Target, a DUF4357 domain-containing protein from Streptomyces: MRRRRAPNATPGPAVPHGPLGGLLQAGLLSASTELTFHQRRANRRGRAVITAEDRLIVDGHASPSPSPSKAAEAITGNVINGWTLWHLPDGRTLDGLRREHQRDDPHN

Starting design, an 80-residue minibinder: SEEERRFRALRREIAILLRMGRRAAREGNARRLESYYDNGEALLDSADFPGSPRLRRLKARLEREFFREMDRLKAELAAQ

Here is the predicted structure of the unmutated complex.
Amino acid sequence: MRRRRAPNATPGPAVPHGPLGGLLQAGLLSASTELTFHQRRANRRGRAVITAEDRLIVDGHASPSPSPSKAAEAITGNVINGWTLWHLPDGRTLDGLRREHQRDDPHN
Amino acid sequence: SEEERRFRALRREIAILLRMGRRAAREGNARRLESYYDNGEALLDSADFPGSPRLRRLKARLEREFFREMDRLKAELAAQ
Repeated sequence: MRRRRAPNATPGPAVPHGPLGGLLQAGLLSASTELTFHQRRANRRGRAVITAEDRLIVDGHASPSPSPSKAAEAITGNVINGWTLWHLPDGRTLDGLRREHQRDDPHN
Repeated sequence: SEEERRFRALRREIAILLRMGRRAAREGNARRLESYYDNGEALLDSADFPGSPRLRRLKARLEREFFREMDRLKAELAAQ
């Protein structure tokens, strides 16, 4: 009966978070959405696909990742905030999508 | 303005990453320094100020300062 995640997760600087489940349940993200990133200074690119189970399947990796930050770490080898790194097909970051969702909530 | 608030938040986050990067360099922790480098790059790449040429110039300066300092820290650590 544990569908909620991470209300006890503590945000902090550079701490990865990924409540994609909330965005999936709200219909703001769909399964099969492709995420990409490009680290220009390292000349490193990543691609992943979101699953209905709130996982990310990273191109070239067999094991699904449990969060955007873990998916990014699988490619970069470093701890990085996936909410600012991963981009949706329309160019927004995951953090940008979350901010727009929060803005829409206060108008009710 | 909203863009000014967003720029101040960006500047504050970059300052935190620089402080943590200097600590990582003092501790000899190259992996952590690289993580702060990557996080700063992602923040700077995602920041956009379409309504203010002044804020775009300030952001460009912040970006140059961030990478200059981070590159210095990485070189210092590699020389140890």

The site includes two target loops, one carrying Arg40 and Arg41 and the other running from Gly77 to Asn81, along with the helical residues Thr84 and Leu85. The binder meets it mainly through the second of its three helices. All complexes here are computer models, and the outcomes drawn from them are predictions, not measurements.

## Step 1

Q: What does Ala25→Val do in the binder's first helix?

A: It is predicted to boost binding and enters the working design. Neither side chain keeps a contact with the target, so the interface offers no explanation.

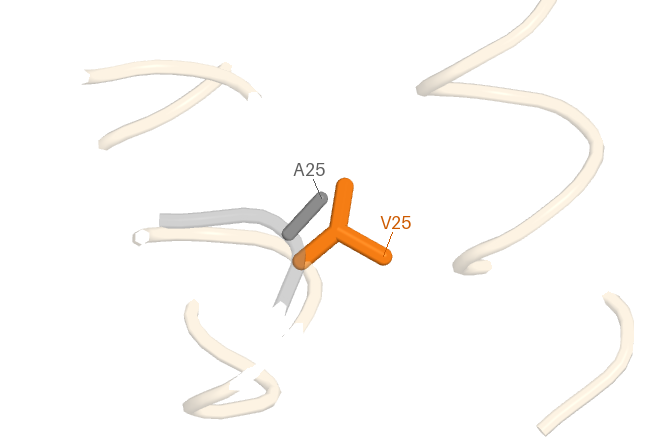
Ala25→Val, with the old side chain gray and the new one orange; target residues, blue in close-ups, are too distant to appear here. Here and below, any dashes link polar atoms that lie close in one sampled model; the text goes by what most predictions agree on, which may be fewer bonds.

## Step 2

Q: How does Glu34→Met fare in the second helix?

A: Predicted binding is essentially unchanged, and Glu34 stays. Both residues only graze target Asn78. Binder Tyr37 and Glu41 gain contacts with target Arg41, without evident net benefit.

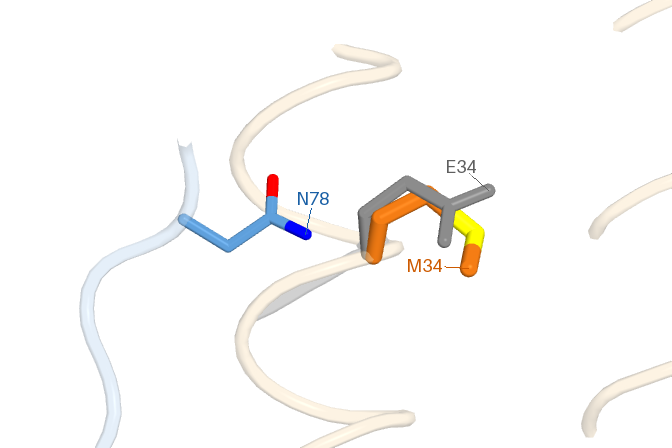
Glu34→Met beside target Asn78.

## Step 3

Q: What follows from Asp38→Leu, one turn further along?

A: Affinity is expected to drop sharply, so Asp38 is kept. It hydrogen-bonds to target Asn78 and rests against Ile80, whereas the leucine variant cannot be placed reliably. Leucine's side chain forms no hydrogen bonds, which may explain the loss.

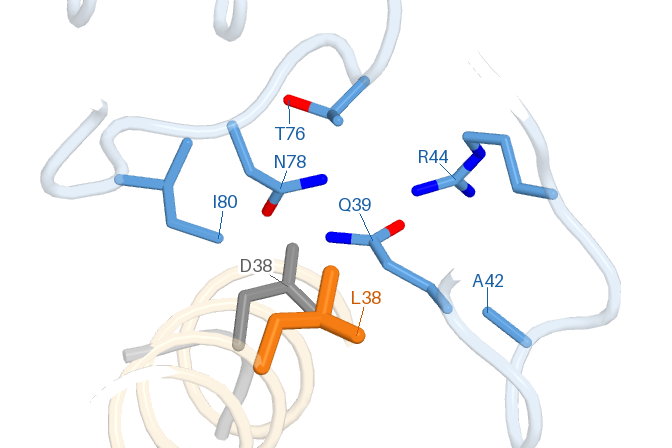
Asp38→Leu among target residues including Gln39, Arg44, Asn78 and Ile80.

## Step 4

Q: What about Ile16→Asp + Leu44→Ile, in the first and second helices?

A: The pair is predicted to stabilize the complex and is carried forward. Neither position steadily engages the target before or after. Binder Glu41 now lies against target Arg41, but that also happens in step 2 without a gain. The cause is unclear, and neither substitution can be credited alone.

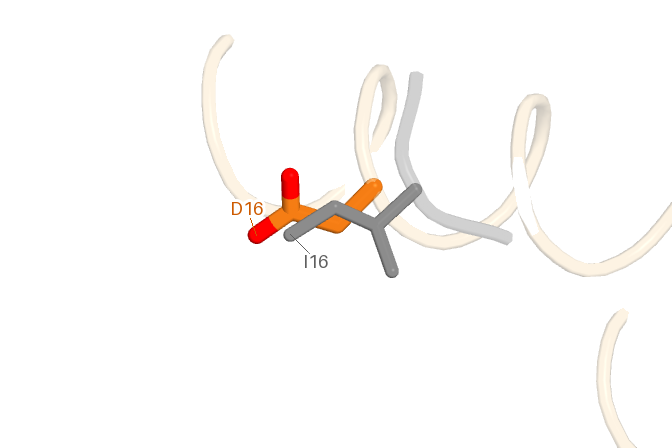
Ile16→Asp, with no target residue near enough to show.

## Step 5

Q: How does the complex respond to Ala42→Ser in the second helix?

A: Predicted binding is much weaker, and Ala42 remains. Its methyl group nestles against target Thr84 and Leu85. Serine instead hydrogen-bonds to both backbones and to the Thr84 side chain. Those bonds may not repay the cost of stripping water from a hydroxyl at a spot suited to a small nonpolar group.

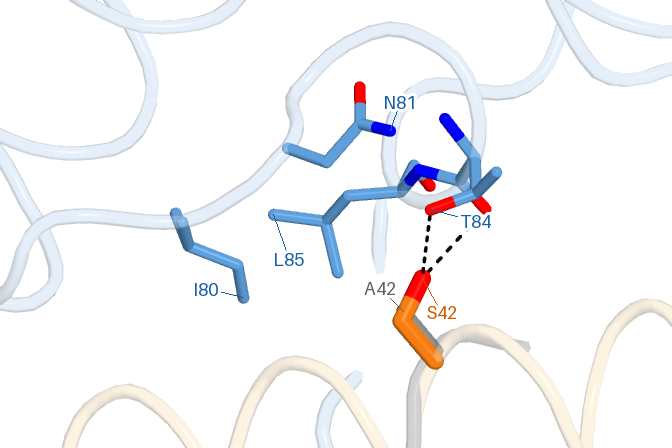
Ala42→Ser with target Ile80, Asn81, Thr84 and Leu85.

## Step 6

Q: What happens when Ser35→Ala removes a hydroxyl from that helix?

A: This is expected to reduce affinity and is not adopted. Serine hydrogen-bonds to the backbone of target Val79, while alanine simply leans on Asn78. The nonpolar contact apparently cannot replace the bond.

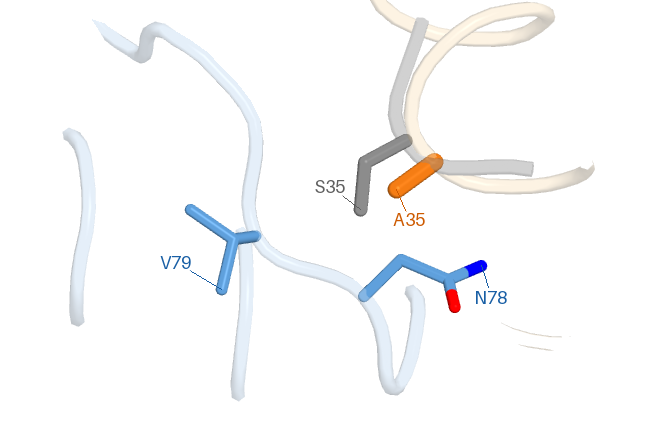
Ser35→Ala next to target Asn78 and Val79.

## Step 7

Q: And Ser35→Val, with a larger side chain?

A: It is predicted to diminish binding greatly, so serine stays. Like alanine, valine trades the bond to target Val79 for contact with Asn78. Its branched bulk may also crowd the loop, which would account for the larger penalty.

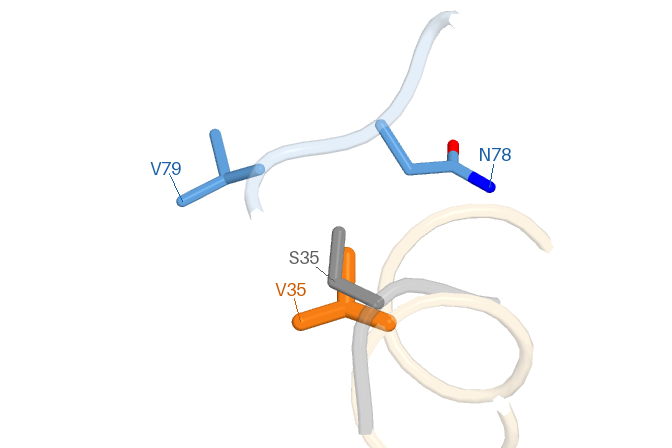
Ser35→Val alongside target Asn78 and Val79.

## Step 8

Q: What is the effect of Asn39→Leu, midway along the second helix?

A: The substitution is predicted to destabilize the complex severely and is dropped. Asn39 hydrogen-bonds to the backbones of target Val79 and Asn81 while touching Ile80. With leucine, no trustworthy binding arrangement emerges. The two residues are similar in size, suggesting that the amide is what matters.

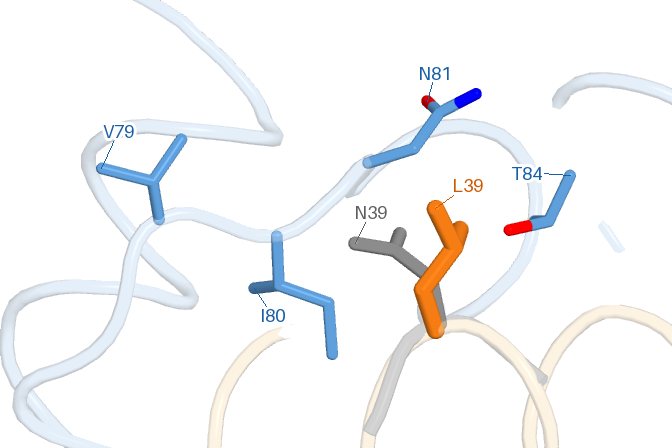
Asn39→Leu facing target Val79, Ile80, Asn81 and Thr84.

## Step 9

Q: How does Ser35→Phe + Ala42→Phe + Asp45→Arg, all in the second helix, turn out?

A: Predicted binding is far weaker, and none is retained. The original residues supply the bond to target Val79, the fit against Thr84 and Leu85, and a salt bridge to Arg40. The variant's placement is uncertain. Aromatic bulk and charge repulsion are plausible causes, but their shares cannot be separated.

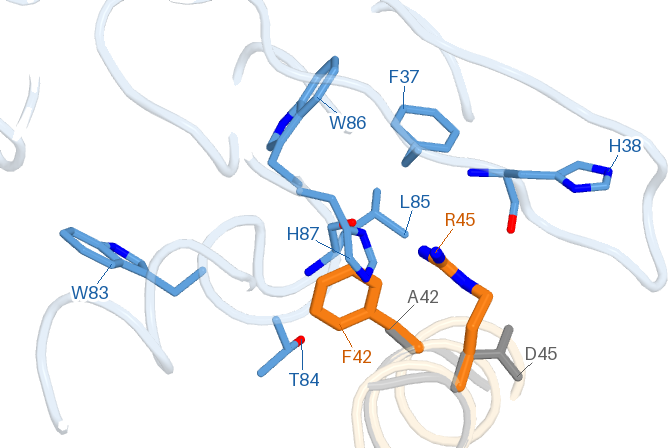
Ala42→Phe + Asp45→Arg overlaid on the earlier design's pose, with target residues including Trp83, Thr84, Leu85 and Trp86.

## Step 10

Q: What does Asp45→Thr do by itself?

A: It is expected to reduce affinity markedly, leaving Asp45 in place. The salt bridge to target Arg40 disappears, and neutral threonine finds no lasting partner. This points to a need for negative charge here.

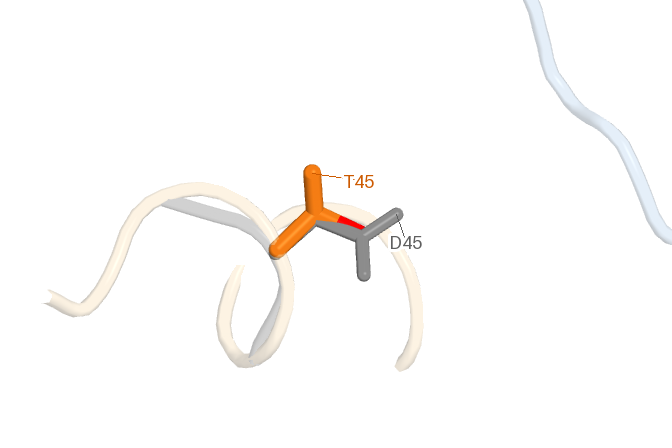
Asp45→Thr, with the old binder overlaid on the new pose and no target residue close enough to draw.

## Step 11

Q: In the third helix, what comes of Glu63→Val?

A: Predicted binding is weaker, so Glu63 is kept. Neither residue holds a steady target contact in this comparison, leaving the reason uncertain. Removing an acid could lessen attraction to nearby target Arg40, and valine also suits helices less well.

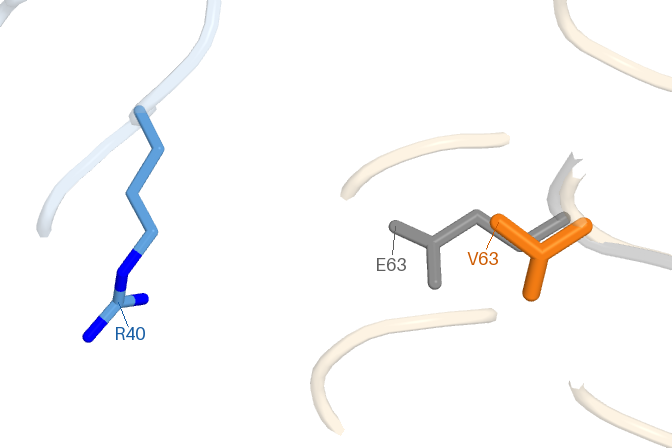
Glu63→Val near target Arg40.

## Step 12

Q: Back in the second helix, how does Ser35→Arg + Leu43→Val fare?

A: Together they are predicted to diminish binding substantially, and both are discarded. Arg35 lies against target Val79 without serine's backbone bond, while position 43 only brushes target Thr84 either way. The lost bond fits steps 6 and 7, though Val43 may contribute.

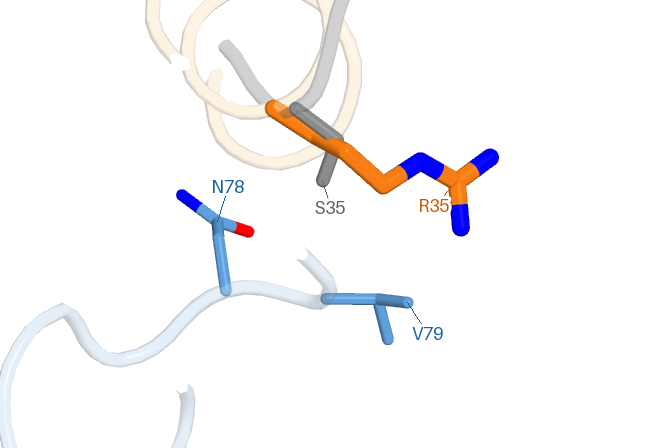
Ser35→Arg with target Asn78 and Val79.

## Step 13

Q: What does Arg31→Lys bring, early in the second helix?

A: It is expected to enhance affinity and joins the working design. Lysine preserves the positive charge and the hydrogen bond to the backbone of target Gly77, and adds one to Asn78. Its compact amino group may fit between these neighbors more easily than arginine's broad tip.

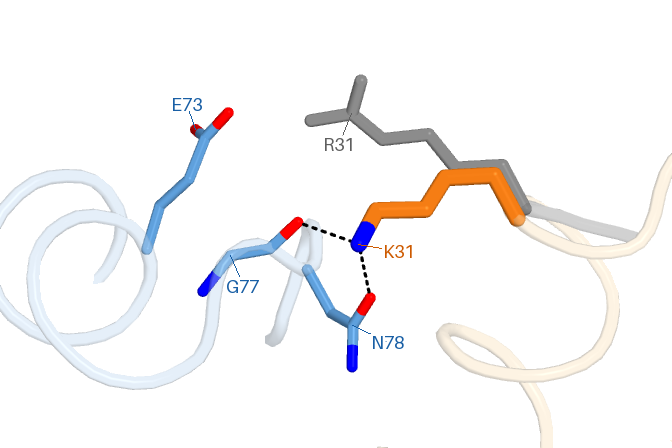
Arg31→Lys near target Glu73, Gly77 and Asn78.

## Step 14

Q: What is the result of Val25→Ala + Arg32→Asp + Asp38→Asn, across the first two helices?

A: The set is predicted to destabilize the complex and is left behind. Positions 25 and 32 have no persistent target contacts in either version. Asn38 still bonds to target Asn78 but loses touch with Ile80. Binder Lys31 gives up its bond to target Asn78, which binder Glu34 now rests against. These shifts may matter, as may undoing step 1, but no single cause is isolated.

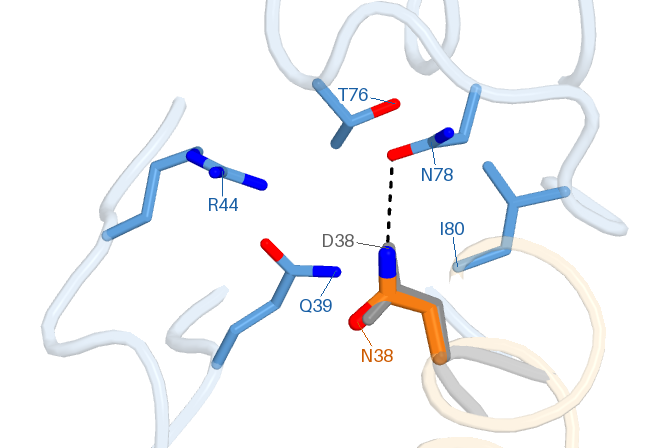
Asp38→Asn amid target Gln39, Arg44, Thr76, Asn78 and Ile80.

## Step 15

Q: What if Glu34→Asp shortens an acid in the second helix?

A: Expected affinity stays about level, and the working design keeps Glu34. Either acid makes only glancing contact with target Asn78. Together with step 2, this suggests a tolerant position at the edge of the interface.

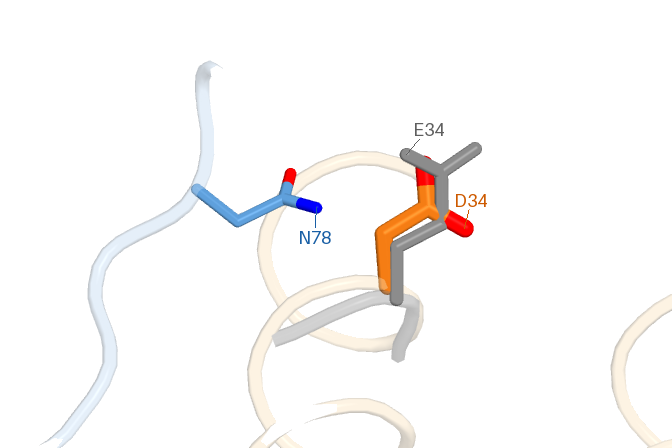
Glu34→Asp beside target Asn78.

## Step 16

Q: How does Leu18→Ala + Tyr37→Thr + Ala47→His play out, in the first helix, second helix and a loop respectively?

A: Predicted binding is stronger, and all three are adopted. Tyr37 hydrogen-bonds to and lies against target Arg41, whereas Thr37 has no regular target contact. Neither do positions 18 and 47, before or after. The contacts do not explain the gain, though tyrosine appears dispensable in this combination.

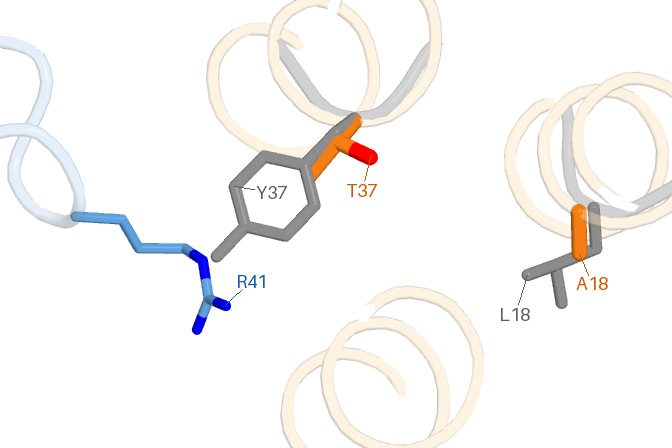
Tyr37→Thr + Leu18→Ala, shown with target Arg41.

## Step 17

Q: What does Asn39→Thr do in the second helix?

A: It is predicted to diminish binding sharply, so Asn39 stays. Threonine merely skims target Val79 and Ile80, and the backbone bonds to Val79 and Asn81 are gone. Taken with step 8, this suggests that the position needs the reach of an amide that both donates and accepts hydrogen bonds.

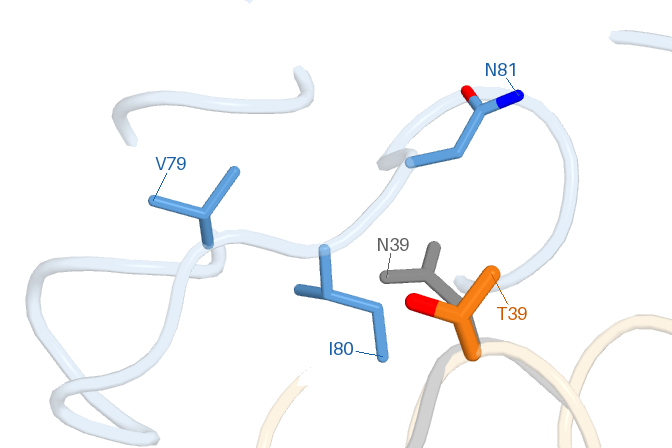
Asn39→Thr facing target Val79, Ile80 and Asn81.

## The resulting design

The best design overall is: SEEERRFRALRREIADLARMGRRAVREGNAKRLESYTDNGEALIDSHDFPGSPRLRRLKARLEREFFREMDRLKAELAAQ

It carries Ile16→Asp + Leu18→Ala + Ala25→Val + Arg31→Lys + Tyr37→Thr + Leu44→Ile + Ala47→His. Its predicted binding is far stronger than the starting design's, and its interface is modeled with confidence.

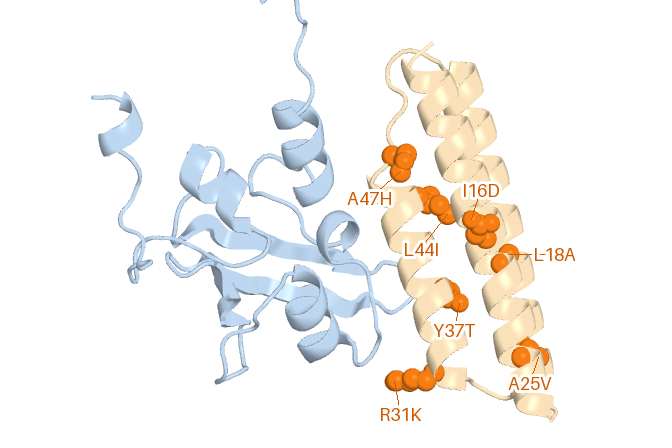
The whole final complex, with the target pale blue, the binder pale orange and side chains that differ from the start as orange spheres.

## What the target wants

The predictions favor a helix that offers precise hydrogen bonds to the target's Gly77 to Asn81 loop. Binder Lys31 reaches Gly77 and Asn78, the small Ser35 bonds to the Val79 backbone, Asp38 engages Asn78 and Ile80, and the Asn39 amide bridges the Val79 and Asn81 backbones. Binder position 42 is best left small and nonpolar against target Thr84 and Leu85.

They also favor acids around the target's arginines. In the final model, binder Glu41, Asp45 and Glu63 form salt bridges with target Arg40, while binder Asp71 pairs with target Arg41 and binder Phe67 rests against it. Of these, only Asp45 and Glu63 are tested by substitution. Binder Arg6 sits near the like charge of target Arg99, with unknown effect.

The models argue against replacing binder Ser35, Asp38 or Asn39, adding a hydroxyl at position 42, or removing the charge at 45 or 63. Position 34 tolerates both replacements tried, and most retained substitutions make no steady target contact, so positions away from the interface also merit exploring.